Mutations in a minibinder against Protein ninG

The target was Protein ninG: MNAYIRERDRHLPCVSCGTFDSAQWDAGHYRTTAAAPQLRFDERNIHKQCVVCNQYKSGNLVPYRVELINRIGQEAVDEIESNHSRHRWTVEECKAIKAEYQQKLKDLRNSRSEAA

The starting minibinder was: GLEETLEAVEEILENLDELFYAEDKSDLIRFLQEALDMAYEYASDDIAEIAQDALSAAVMSDDEDEEKDYEFIKSNLEKVAELLKEKIEEENQ

All structures and binding effects described here were computed, and however plausible, none was measured.

1. Mutating the binder's S to A at position 61 and E to A at position 64 was predicted to diminish binding. In this loop, A61 kept the backbone hydrogen bond to target K98, but A64 lost the salt bridge to target R109. That loss seemed the likelier cause, though neither mutation was tested alone.

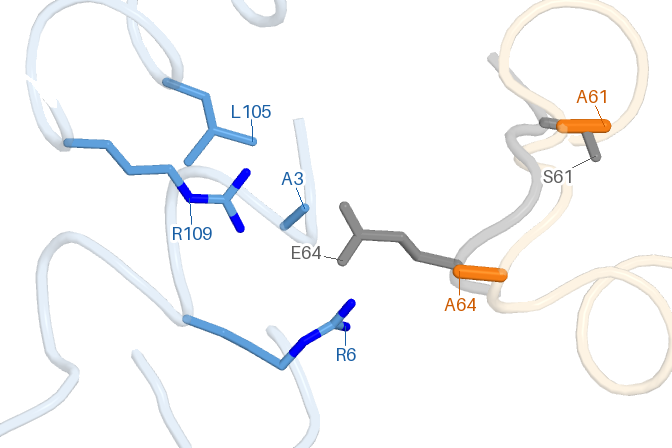
S to A at position 61 and E to A at position 64, with old side chains gray, new ones orange, and target A3, R6, L105 and R109 blue. Here and below, any dashes link polar atoms that lie close in one sampled model; the text counts only contacts that most of the models share.

2. With Q to Y at position 33 and V to Y at position 59, predicted affinity fell sharply. Q33 on helix 2 had only grazed target V91, whereas V59 on helix 3 had nestled against target V91, C94 and K95. The variant could not be placed reliably, so crowding by a ring at 59 remained a guess.

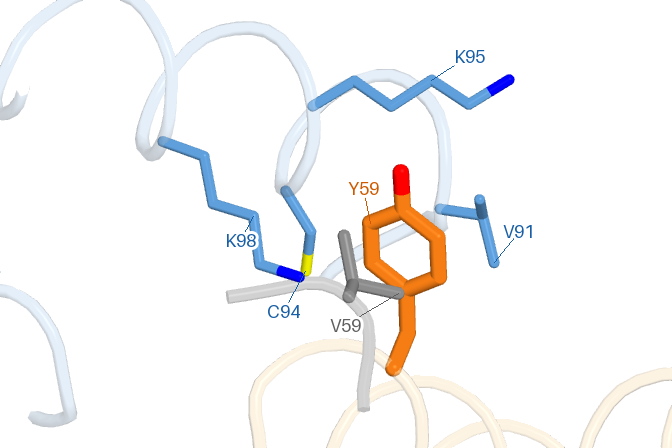
V to Y at position 59, with target V91, C94, K95 and K98.

3. E to Y at position 49, on helix 3, came out behind in the prediction. Tyrosine still lay against target P37 and also reached target R86, but gave up the salt bridge to target R40. Extra packing apparently could not replace the negative charge.

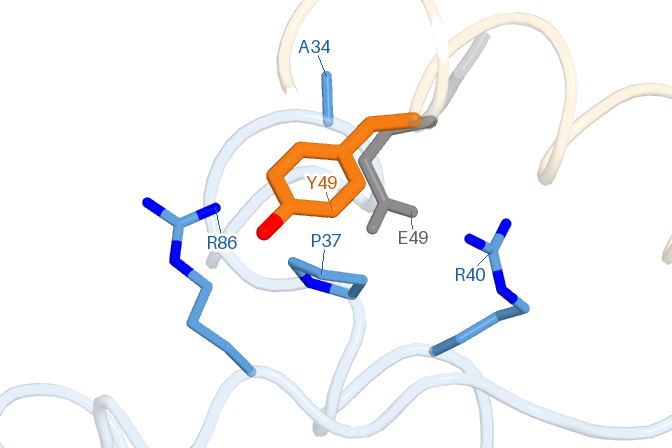
E to Y at position 49, with target A34, P37, R40 and R86.

4. S to N at position 56 with K to M at position 68 was far inferior by the score. On helix 3, N56 pressed on target R40 and C94, which serine had only brushed, while M68 on helix 4 lost lysine's salt bridge to target D26. Binder E49 also left target P37 and R40, a shift that new polar contacts with target R86, R88 and W89 seemingly failed to offset.

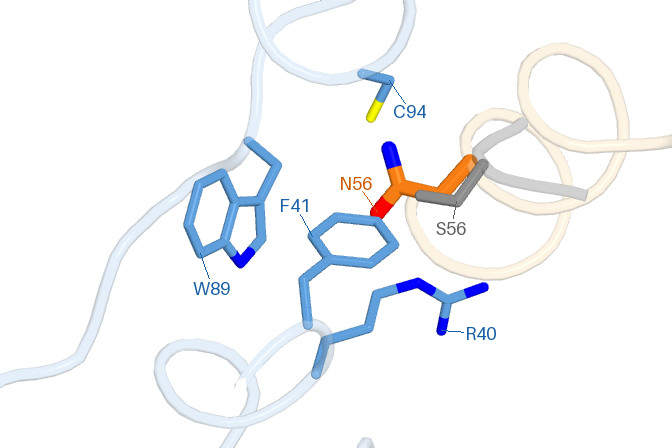
S to N at position 56, with target R40, F41, W89 and C94.

5. Changing Q to I at position 52 was predicted to diminish binding greatly. The helix 3 glutamine had rested against target R40, and no dependable complex emerged with isoleucine. Branching close to the backbone may have suited this spot poorly.

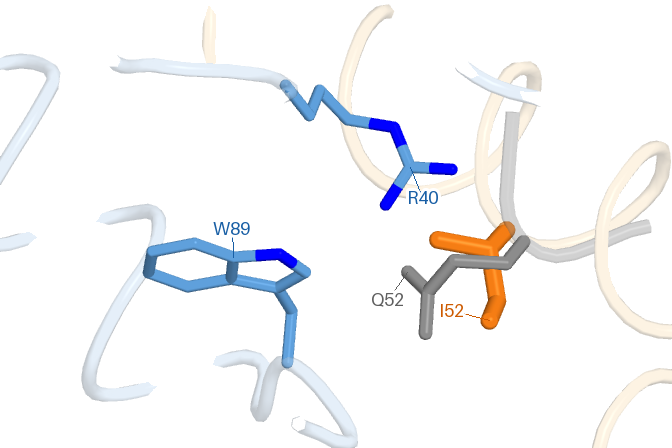
Q to I at position 52, with target R40 and W89.

6. M to F at position 60 left predicted affinity about level, and the baseline stayed. The ring kept this helix 3 residue's contacts with target M1, F41, I97 and K98 and added C94. Elsewhere, binder E49 gained target A34 while binder V59 lost target V91, so the changes may have cancelled.

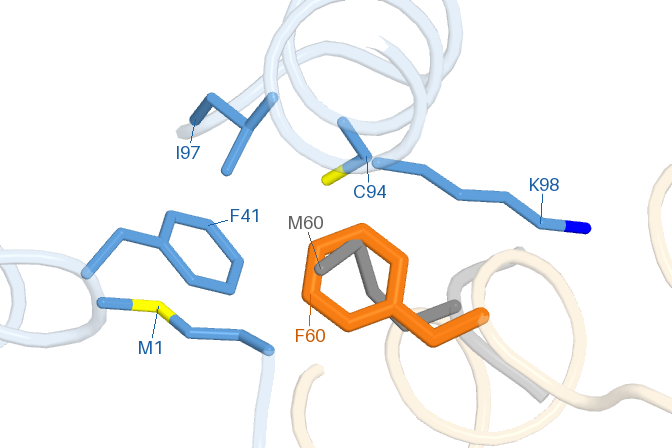
M to F at position 60, with target M1, F41, C94, I97 and K98.

7. I to G at position 29 plus D to Y at position 65 came out far behind in the prediction, with no trustworthy binding geometry. I29 on helix 2 had covered target V91, and loop residue D65 had paired with target R6. Removing either the hydrophobic side chain or the charge could have been responsible.

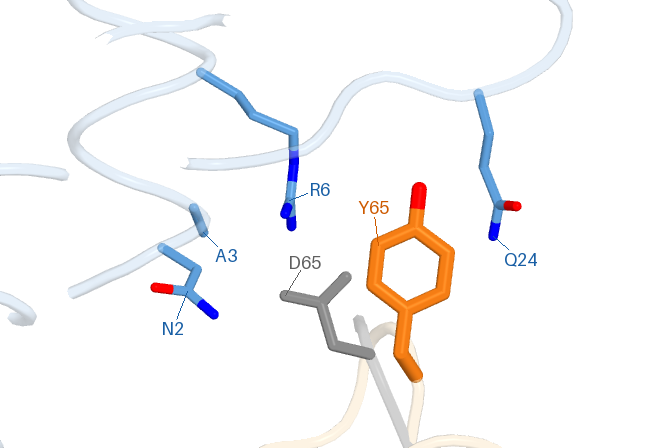
D to Y at position 65, with target N2, A3, R6 and Q24.

8. After Q to E at position 33 and L to I at position 55, predicted affinity fell steeply. Both original residues had met target V91, Q33 faintly and L55 more fully from helix 3. Leucine's shape may have mattered, but the variant's placement was uncertain and the two effects could not be separated.

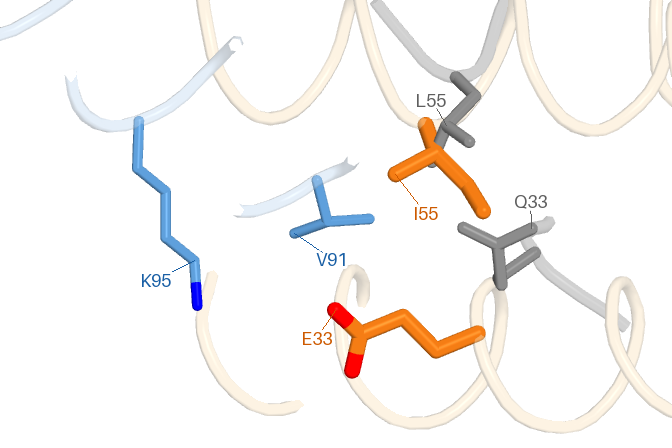
Q to E at position 33 and L to I at position 55, with target V91 and K95.

9. K to Q at position 68 and S to R at position 75, both on helix 4, were predicted to boost binding and entered the baseline. K68 had paired with target D26 but sat near the like charge of target R6. Neutral Q68 lay against target Q24, R75 skimmed target Q55, and binder E49 gained contacts with target A34 and R40. Relief of repulsion may have helped, although removing the same charge had not rescued trial 4.

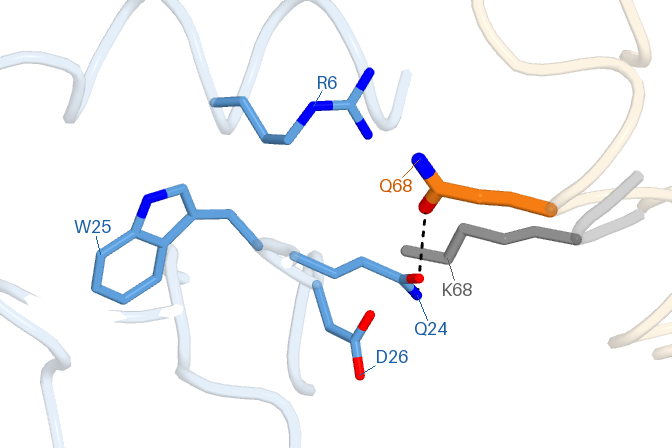
K to Q at position 68, with target R6, Q24, W25 and D26.

10. S to Q at position 56 with S to V at position 61 was far inferior to the new baseline by the score, and gave no convincing complex. S56 had lightly touched target R40, F41 and C94, and S61 had made a backbone hydrogen bond with target K98. Together with trial 4, this hinted at little room around position 56, though both trials carried a second mutation.

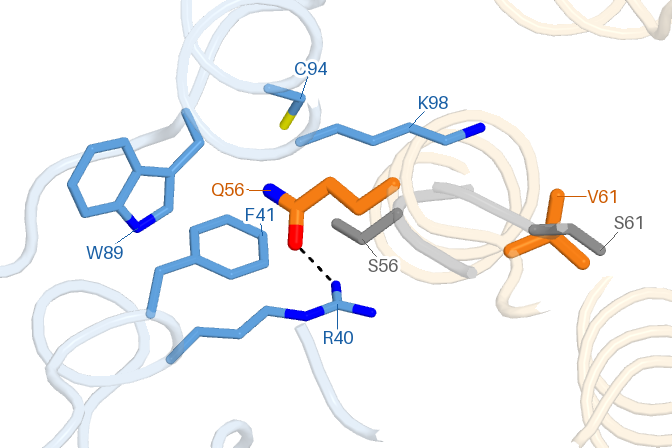
S to Q at position 56 and S to V at position 61, with target R40, F41, W89, C94 and K98.

11. With M to L at position 60, predicted affinity rose, and the mutation was kept. Leucine retained target F41 and K98, let go of M1 and I97, and picked up C94. Phenylalanine had also reached C94 without benefit, so leucine's compact fit probably counted for more than that contact alone.

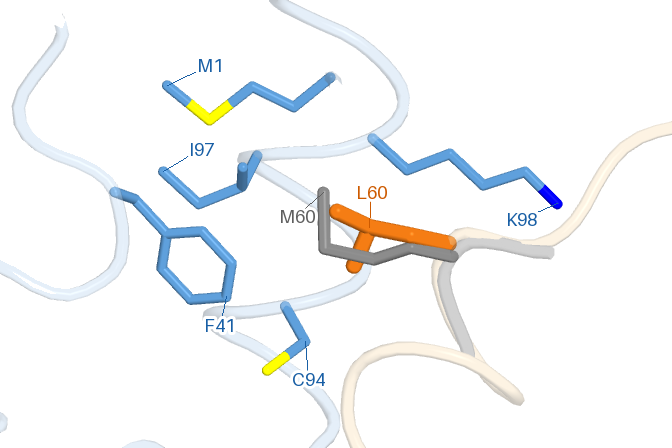
M to L at position 60, with target M1, F41, C94, I97 and K98.

12. F to G at position 31 and D to Y at position 46 came out ahead in the prediction, and both were carried forward. Position 31 on helix 2 had no lasting target contact before or after. On helix 3, Y46 leaned on target A34 where aspartate had held nothing, a plausible but unproven source of the gain.

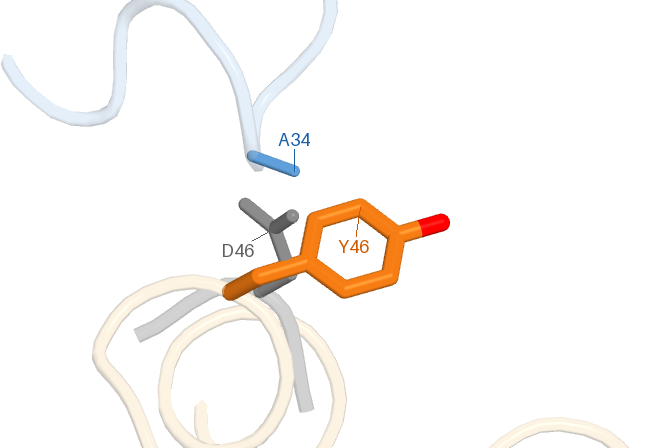
D to Y at position 46, with target A34.

13. Q to M at position 52 roughly tied with the baseline in the prediction and was not adopted. Methionine kept the packing against target R40 and added target W89, while binder E49 lost a salt bridge it had by then formed with target R86. Unlike isoleucine, a long, flexible side chain seemed an adequate substitute.

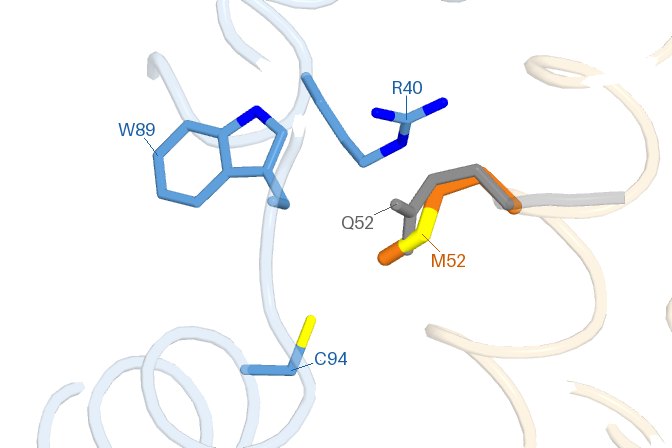
Q to M at position 52, with target R40, W89 and C94.

14. Y to F at position 40 with D to K at position 53 was predicted to diminish binding severely, leaving no reliable model of the complex. Binder Y40 on helix 2 had lain against target R88, while D53 on helix 3 had hydrogen-bonded to target T33 and paired with target R40. Reversing a charge beside that arginine looked more damaging than removing a hydroxyl, though neither was isolated.

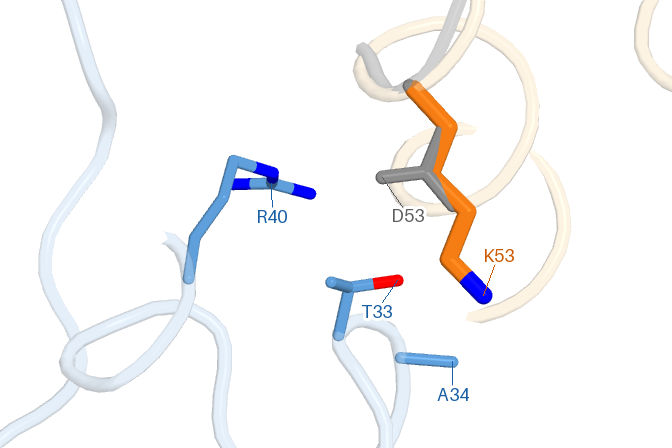
D to K at position 53, laid onto the earlier design's pose, with target T33, A34 and R40.

15. On changing E to N at position 49 and D to T at position 62, predicted affinity fell a long way. N49 kept the packing on target A34 and P37 and added a hydrogen bond to A34's backbone, but lost the salt bridges to target R40 and R86. Loop position 62 stayed marginal to the interface, so, as in trial 3, the missing charge at 49 was the main suspect.

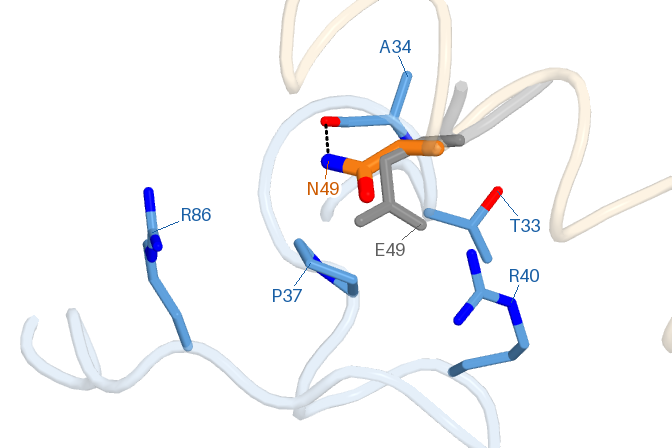
E to N at position 49, with target T33, A34, P37, R40 and R86.

16. Q to S at position 52 and D to S at position 62 came out far behind in the prediction. S52 traded packing on target R40 for a hydrogen bond, and S62 lost a faint touch on target Q102. Binder E49 also lost its bridge to target R86, and binder D53 its packing on target T33. Serine was perhaps too short at 52 to support this patch.

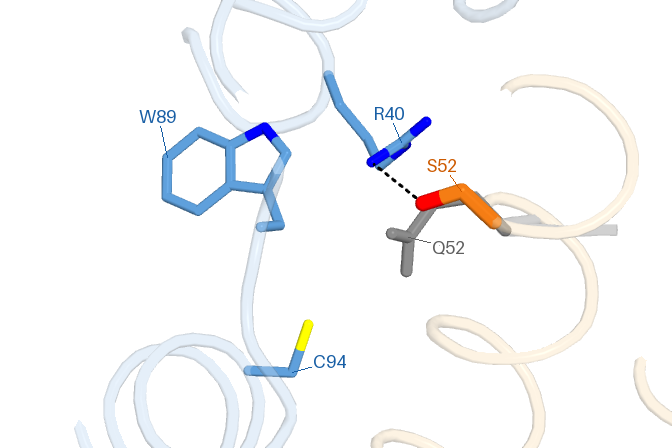
Q to S at position 52, with target R40, W89 and C94.

The best design combined the mutations of trials 9, 11 and 12 and came out far ahead of the start in the prediction, with a confidently modelled interface: GLEETLEAVEEILENLDELFYAEDKSDLIRGLQEALDMAYEYASDYIAEIAQDALSAAVLSDDEDEEQDYEFIKRNLEKVAELLKEKIEEENQ

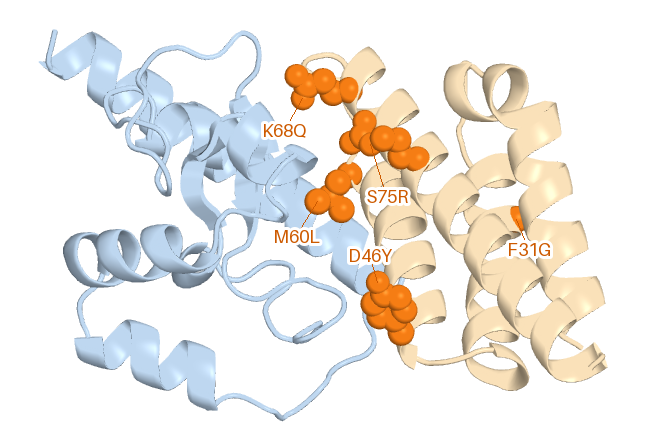
The final complex, with the target pale blue, the binder pale orange and side chains that differ from the start as orange spheres.

The predictions favored an interface carried by binder helix 3. Around target R40, they preferred acidic E49 and D53 and a long side chain, glutamine or methionine, at 52. Further along, hydrophobic L55, V59 and L60 covered the patch around target F41, V91 and C94, with leucine preferred to methionine or phenylalanine at 60. At the edges, binder I29 and Y40 supplied packing, and binder D45, E64 and D65 paired with target R88, R109 and R6, respectively. Neutral Q68 and aromatic Y46 on the binder also appeared helpful, though each arrived with another mutation.

The predictions argued against isoleucine at binder position 52 and against giving up the acid at 49. Less certainly, because the mutations came in pairs, they disfavored removing or reversing other acids that faced target arginines, shortening the side chain at 52, and adding bulk at 56 or 59.